Q: The target is tRNA-specific adenosine deaminase, with this sequence: MKKVERPPWDDYFMEIARVVAKRSTCLRRSVGAVVVLEKRILTTGYNGAPTGLAHCLEVGCLREKMGIPSGERHELCRGLHAEQNAIIQAAVWGISIKGATLYVTCQPCALCAKMLINAGIKKIVYEGEYPDELAMELLSEAGIEIVNYRRN

The starting minibinder is: GMSPSDLLSPEEKRIARRVVADIREDNRRRRAEIERLGGSAADRARRRRLARFVRIEPLIAADLLEIVFGQ

The predicted pose of the binder on its target:
Amino acid sequence: MKKVERPPWDDYFMEIARVVAKRSTCLRRSVGAVVVLEKRILTTGYNGAPTGLAHCLEVGCLREKMGIPSGERHELCRGLHAEQNAIIQAAVWGISIKGATLYVTCQPCALCAKMLINAGIKKIVYEGEYPDELAMELLSEAGIEIVNYRRN
Amino acid sequence: GMSPSDLLSPEEKRIARRVVADIREDNRRRRAEIERLGGSAADRARRRRLARFVRIEPLIAADLLEIVFGQ
């Protein structure tokens, strides 16, 4: 048989999330997300400044300018997370992502975990370090399946 | 930043093009199915379900093309 087989679904969608990540304007980390239902992409997102605002590439990272250590004072970042932007895109386009799987190129933080739970996400496939303890606790309590992806 | 096309490898561009082609083909098939449906309660329910995906698929295809090629 000469048919070209589509790659395993997790590989397919994670590769797209990596492509989406390339548009990130964050000086510290590029993250991409895709939300999938019934093998169909519903929304995408990458981390970056809100629509119409200056990107960190143009104005510099406020946390770096203030000398804030990595991992602290995230509220001072002008960007939204990829997961957040994917959820917001669903709101903008007027569609539900309830029951969907999230593919994301970074472990979710506790704030994103809470938002994903309320959006009705059923499964998270992430690439990166294990999430912090609170994020894992919330996702486990919500019964959300979480998978650490490794590309073959 | 520069053009998104400058940031992507040839392989990443091929992946994105393939995904867009898949989305567009699925959209064509669903549109054709909607045209074949009648007026029964089951057909109306299926039309509503298919219409959700049919509306979104062009938006996602355009979004991915914007990401890859800056269009």
């Amino acid at each position: 048989m000469k048919k070209v087989e589509r790659p395993p679904w997790d590989d397919y969608f994670m590769e797209i999330a990596r492509v989406v990540a390339k548009r990130s304007t964050c000086l510290r980390r590029s993250v991409g997300a895709v939300v999938v239902l019934e093998k169909r992409i519903l929304t995408t997102g990458y981390n970056g400044a809100p629509t119409g605002l200056a990107h960190c590439l143009e104005v510099g990272c406020l946390r770096e300018k203030m000398g804030i250590p990595s991992g602290e004072r995230h509220e001072l970042c002008r960007g939204l997370h990829a997961e957040q932007n994917a959820i917001i895109q669903a709101a903008v386009w007027g569609i539900s992502i309830k029951g969907a799987t999230l593919y994301v190129t970074c472990q979710p933080c506790a704030l994103c975990a809470k938002m994903l739970i309320n959006a009705g996400i059923k499964k998270i496939v992430y690439e990166g370090e294990y999430p912090d303890e609170l994020a894992m606790e919330l996702l486990s309590e919500a019964g959300i399946e979480i998978v650490n992806y490794r590309r073959n | 930043g520069m053009s998104p096309s400058d940031l992507l490898s040839p392989e990443e561009k091929r992946i994105a093009r393939r995904v867009v082609a898949d989305i567009r083909e699925d959209n064509r098939r669903r549109r054709a199915e909607i045209e074949r449906l009648g007026g029964s309660a089951a057909d109306r329910a299926r039309r509503r379900r298919l219409a959700r995906f049919v509306r979104i698929e062009p938006l996602i295809a355009a979004d991915l093309l914007e990401i890859v090629f800056g269009q």

A: All structures and binding changes here are computed predictions, not laboratory measurements.

Q: What does Phe53→Gln + Asp63→Tyr do in the binder's second helix?

A: Predicted affinity is lower, so the starting design remains the parent sequence. Phe53 rests against target Glu38, Arg40 and Leu42, while Asp63 hydrogen-bonds to target Thr44. The candidate cannot be placed reliably on the target, so its contacts are unknown, and either replacement could be responsible.

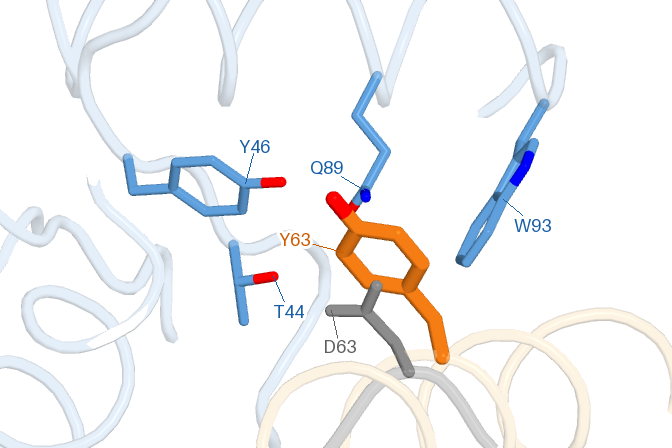
Binder Asp63→Tyr near target Thr44, Tyr46, Gln89 and Trp93, with the old side chain gray, the new one orange and target residues blue. The close-ups each come from a single predicted structure, whose polar contacts are dashed; the discussion ignores those that don't recur across predictions.

Q: What about Pro4→Phe, in the binder's opening loop?

A: Predicted affinity is about the same, and the parent sequence stays. Both proline and phenylalanine lie against target Arg23, so the larger ring finds no additional partner.

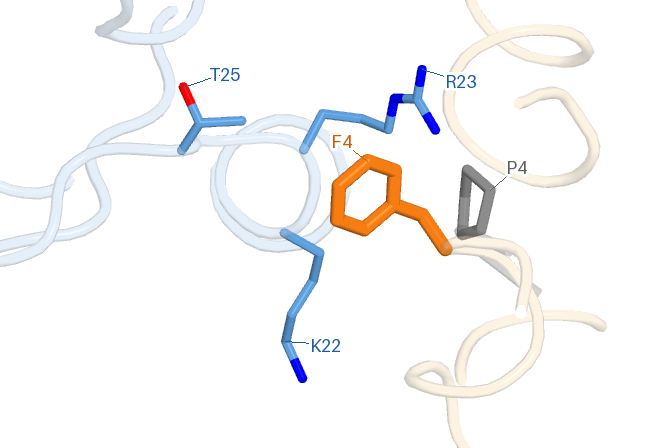
Binder Pro4→Phe beside target Lys22, Arg23 and Thr25.

Q: And Glu12→Asp + Val19→Lys, in the binder's first helix?

A: The pair lowers predicted affinity and is dropped. In the parent sequence, Glu12 forms a salt bridge with target Lys22, and binder Val19 touches target Tyr12 and Ile16. The candidate has no dependable binding pose. A shorter acid might miss the bridge, or lysine's charge might suit the nonpolar patch poorly.

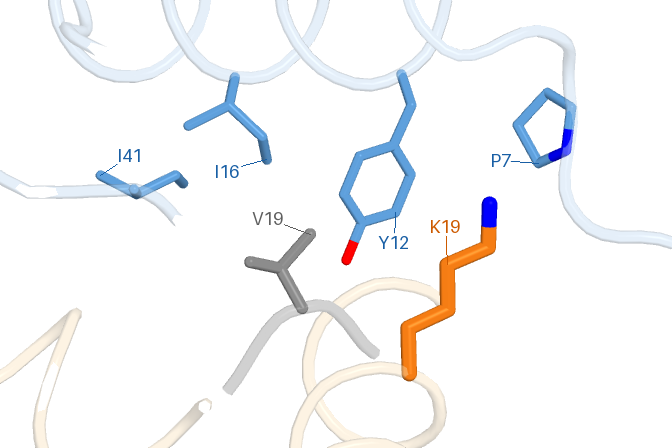
Binder Val19→Lys, overlaid on the parent sequence's pose, with target Pro7, Tyr12, Ile16 and Ile41.

Q: How does Ile67→Tyr fare?

A: Predicted affinity is lower, so isoleucine stays. Late in the binder's second helix, it nestles against target Val19, Val20 and Arg23. A bulkier ring with a polar tip may not fit there, though the candidate's placement is too uncertain to show this.

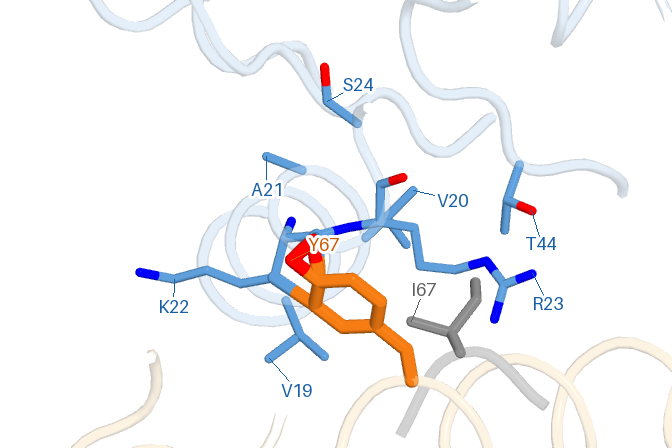
Binder Ile67→Tyr among target Val19, Val20, Arg23 and Thr44.

Q: What happens with Arg52→Lys, also in the second helix?

A: There is little change in predicted affinity, and it is not kept. Arginine only grazes target Leu37, and lysine, with the same charge, grazes Leu37 and Ile95. Elsewhere, binder Phe53 picks up target Leu37, while binder Leu8 and Ile67 lose target Val19.

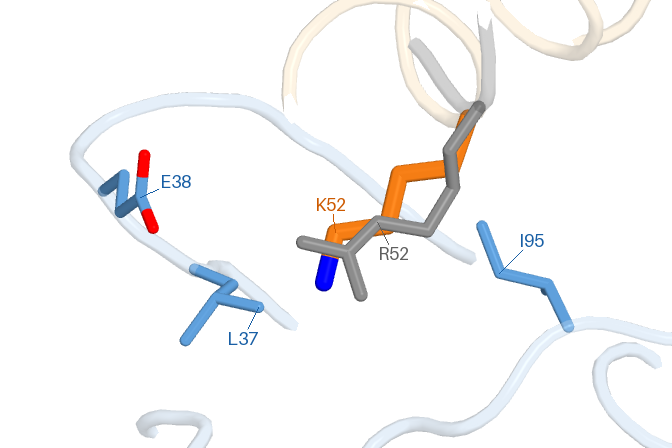
Binder Arg52→Lys near target Leu37, Glu38 and Ile95.

Q: What about Leu59→Met + Asp63→Ser in that helix?

A: This candidate has lower predicted affinity and is set aside. Leu59 normally leans on target Trp93, and Asp63 hydrogen-bonds to target Thr44, but no trustworthy pose emerges for their replacements. Both candidates lacking Asp63 fare worse, hinting that it matters, although each carries another change.

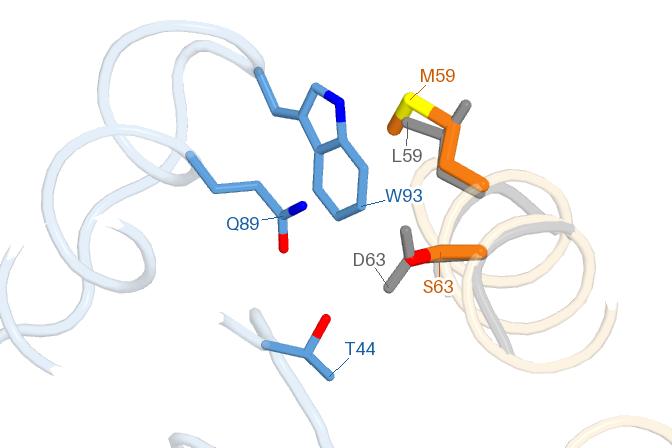
Binder Leu59→Met + Asp63→Ser with target Thr44, Gln89 and Trp93.

Q: What does Leu8→Phe do in the opening loop?

A: Predicted affinity is much higher, and this becomes the parent sequence. Leucine contacts Val19 and Lys22 on a target helix; phenylalanine keeps both and reaches Arg23. Its broad ring probably covers the valine and the nonpolar stems of the two basic residues more fully. Binder Glu12, Ile15 and Arg18 also gain packing against target Lys22, Val19 and Pro7, respectively, while binder Ile67 loses target Val19.

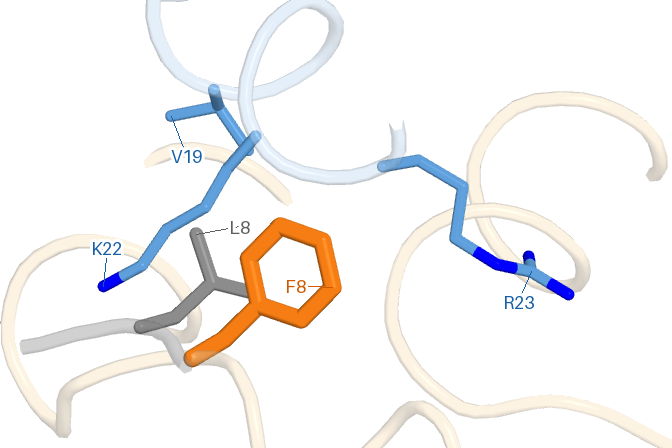
Binder Leu8→Phe beside target Val19, Lys22 and Arg23.

Q: And Phe8→Val + Arg49→Lys?

A: Predicted affinity is much lower, so the parent sequence stands. Val8 reaches only target Lys22. Binder Leu7 loses its backbone hydrogen bond to that lysine, and binder Ile15 loses target Ile16 and Val19. In the second helix, Lys49 preserves arginine's salt bridge to target Glu38, making the smaller side chain at position 8 the likelier cause.

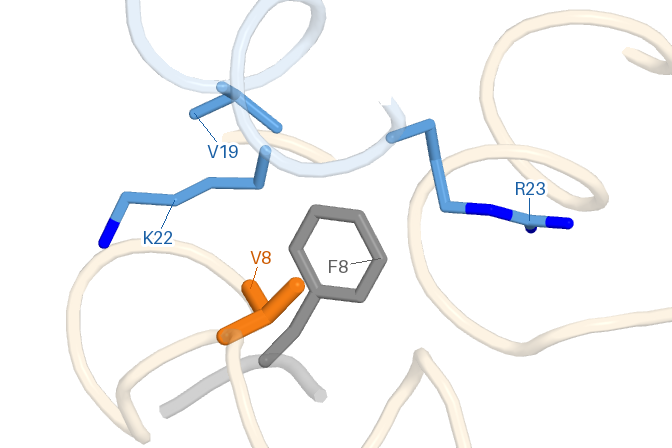
Binder Phe8→Val beside target Val19, Lys22 and Arg23.

Q: How about Arg29→Met, in the binder's first helix?

A: It leaves predicted affinity essentially unchanged and is not adopted. Neither side chain makes a lasting contact with the target, which may be why the charge matters little.

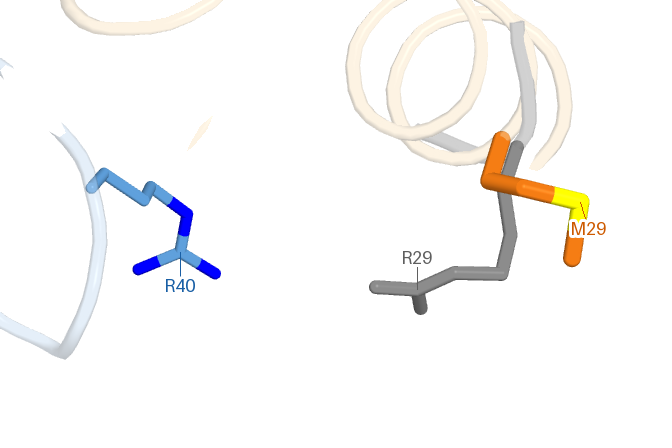
Binder Arg29→Met with target Arg40.

Q: What comes of Arg46→Glu + Ile60→Val, in the second helix?

A: Predicted affinity is higher, and both replacements enter the parent sequence. Position 46 has no stable target contact before or after. Val60 retains isoleucine's contacts with target Ile41, Leu42 and Trp93 but gives up Thr43. Binder Glu57 gains a salt bridge to target Arg40, and binder Arg18 loses target Pro7. Less positive charge or a smaller side chain might help the helix settle, but their contributions cannot be separated.

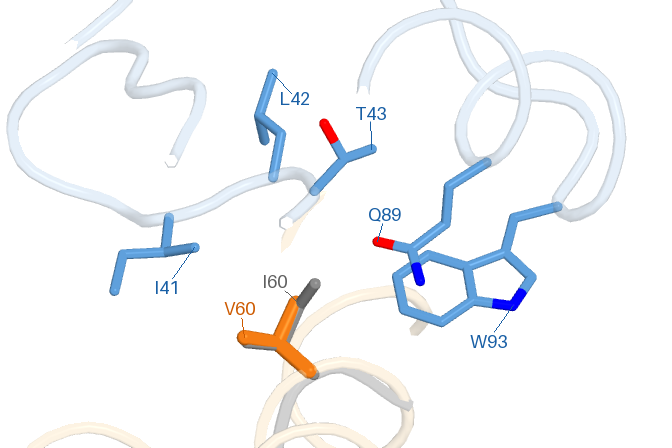
Binder Ile60→Val among target Ile41, Leu42, Thr43, Gln89 and Trp93.

Q: What about Asp22→Trp + Arg55→Tyr, one in each binder helix?

A: Together they lower predicted affinity, and neither is kept. Asp22 makes a salt bridge to target Arg6 and a hydrogen bond to Tyr12, whereas tryptophan merely rests against them. Arg55 hydrogen-bonds to the target backbone at Trp93 and Gly94; tyrosine keeps the Trp93 bond and touches Ile95. Binder Ile15 and Leu64 also lose packing. The added rings apparently do not repay these losses.

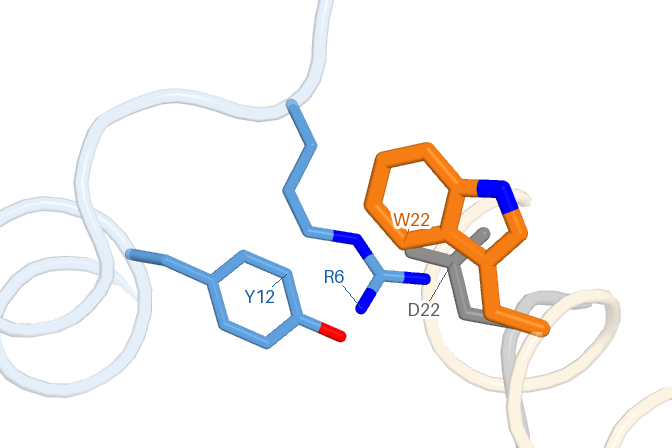
Binder Asp22→Trp with target Arg6 and Tyr12.

Q: How does the binder respond to Val19→Asp?

A: Its predicted affinity is far lower, so the replacement is rejected. Valine sits against target Tyr12 and Ile16. Aspartate keeps Tyr12 and even hydrogen-bonds to it, but loses Ile16, and binder Pro4, Glu12 and Ile15 lose packing too. Stripping water from a charge in this nonpolar patch probably costs more than the hydrogen bond returns.

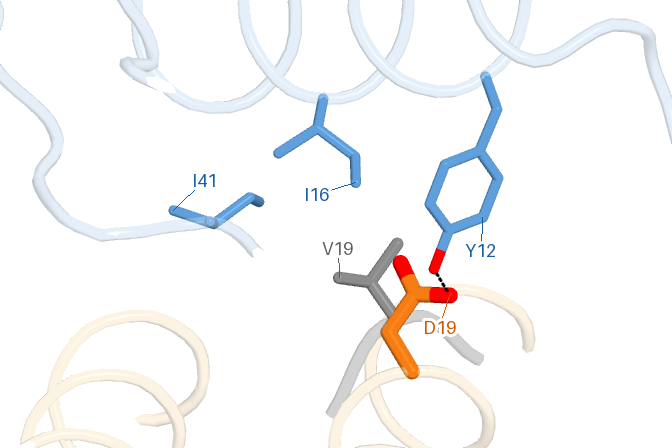
Binder Val19→Asp near target Tyr12, Ile16 and Ile41.

Q: And Val19→Ala + Arg30→Leu, both in the binder's first helix?

A: This pair gives higher predicted affinity and becomes the parent sequence. Ala19 holds on to target Ile16 but no longer reaches Tyr12. Leu30 lies against target Arg40 as arginine does, without putting two positive charges together. Relief of that repulsion is a plausible reason, though neither replacement appears alone. Binder Arg55 loses its bond to target Gly94, and binder Leu64 loses target Ile16.

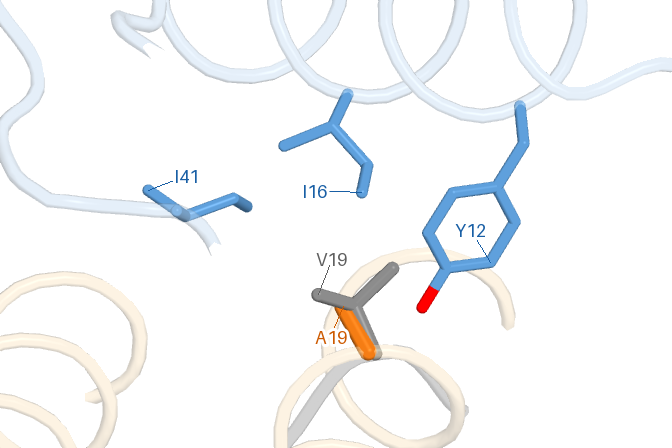
Binder Val19→Ala near target Tyr12, Ile16 and Ile41.

Q: What does Pro4→His + Leu30→Trp do?

A: Predicted affinity comes out lower, and the parent sequence is retained. His4 adds a hydrogen bond to target Arg23, Trp30 still contacts target Arg40, and binder Arg55 regains target Gly94. However, binder Asp26 loses its salt bridge to target Arg40, and binder Asp63 and Ile67 lose hydrogen bonds to target Gln89 and Arg23. Either larger side chain might be disturbing its polar neighbours.

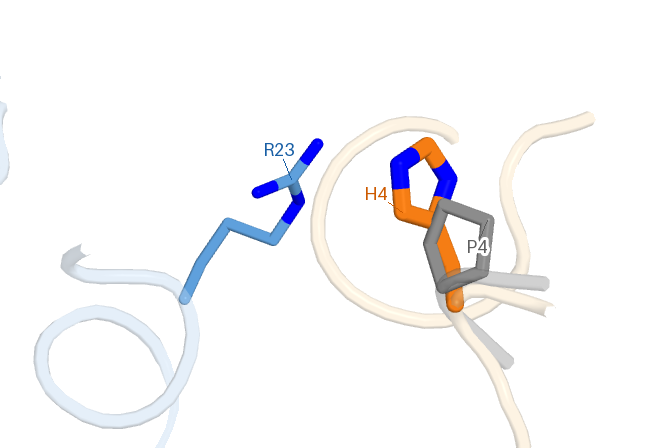
Binder Pro4→His with target Arg23.

Q: What about Glu57→Gln, in the second helix?

A: Predicted affinity hardly moves, so glutamate stays. Despite its earlier salt bridge, Glu57 only brushes target Arg40 in the current parent sequence, and glutamine does likewise. Binder Ile15 loses target Ile16 at no evident cost.

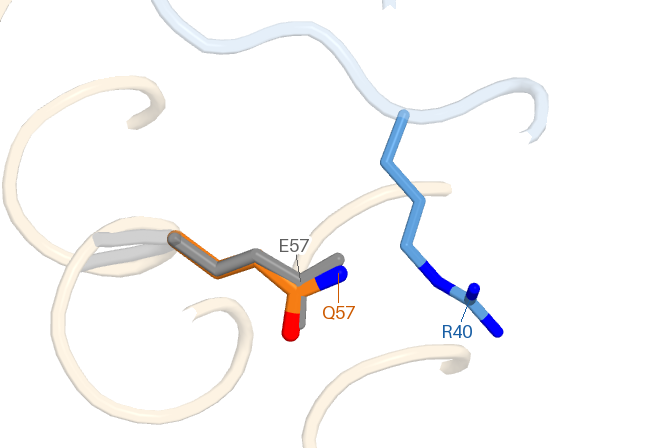
Binder Glu57→Gln with target Arg40.

Q: And the combination Pro4→Gln + Glu57→Gln?

A: Predicted affinity is level with the parent sequence, which stays in place. Gln4 takes over proline's contact with target Arg23, position 57 remains at the fringe of target Arg40, and binder Ile67 loses target Tyr46.

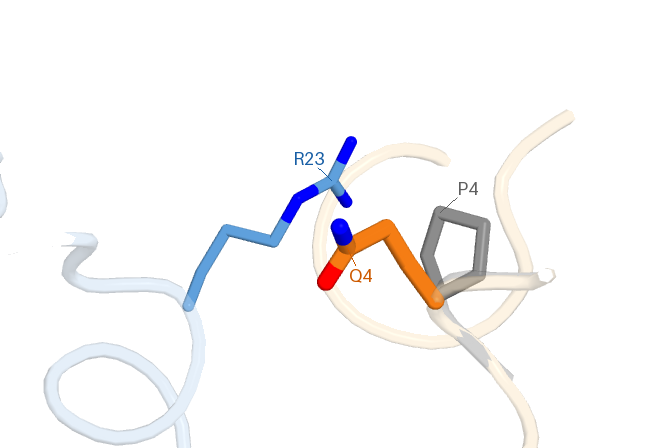
Binder Pro4→Gln with target Arg23.

Q: How does Ala19→Phe fare in the first helix?

A: It makes no clear difference to predicted affinity, and alanine is kept. The ring extends the contact from target Ile16 to Tyr12 and Ile41, while binder Leu64 gains target Ile16 and binder Ile15 loses it. The position seems to accept small or large nonpolar side chains, and the contacts do not explain why the extra packing brings no benefit.

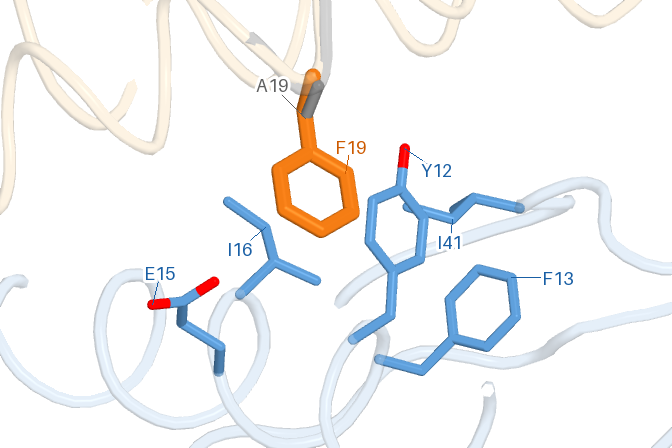
Binder Ala19→Phe among target Tyr12, Phe13, Glu15, Ile16 and Ile41.

Q: Which design is best overall?

A: It carries Leu8→Phe + Val19→Ala + Arg30→Leu + Arg46→Glu + Ile60→Val. Its predicted affinity is much higher than the starting design's, and its interface is modelled with confidence.

Its sequence is: GMSPSDLFSPEEKRIARRAVADIREDNRRLRAEIERLGGSAADRAERRRLARFVRIEPLVAADLLEIVFGQ

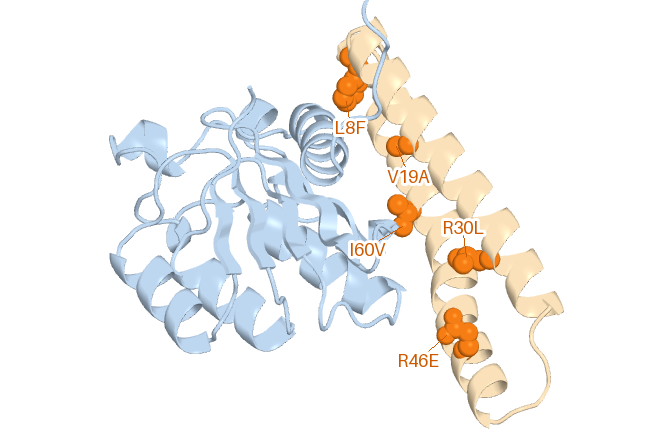
The whole final complex, with the target pale blue, the binder pale orange and side chains that differ from the start as orange spheres.

Q: What does this target want from a binder?

A: The predictions favor nonpolar cover for the target helix bearing Ile16, Val19, Val20, Lys22 and Arg23. Phenylalanine at binder position 8 has the clearest support, accompanied by Ile15, Ile67 and a nonpolar residue at 19. Binder Phe53, Ile56, Leu59 and Val60 cover another patch around target Leu42 and Trp93.

Polar partners complete the modelled interface: binder Glu12 with target Lys22, Asp22 with target Tyr12, Asp26 with target Arg40, Arg49 with target Glu38, Arg55 with the target's Trp93 backbone, and Asp63 with target Thr44 and Gln89. Binder Ala19 with Leu30, and Glu46 with Val60, are supported as pairs.

The predictions argue against aspartate at binder position 19 and tyrosine at 67. Less certainly, because the replacements come paired, they disfavor lysine at 19, shrinking position 8, removing Asp63, and trading polar contacts for aromatic bulk. Binder positions 4, 29, 52 and 57 each tolerate some change, without a gain in predicted affinity.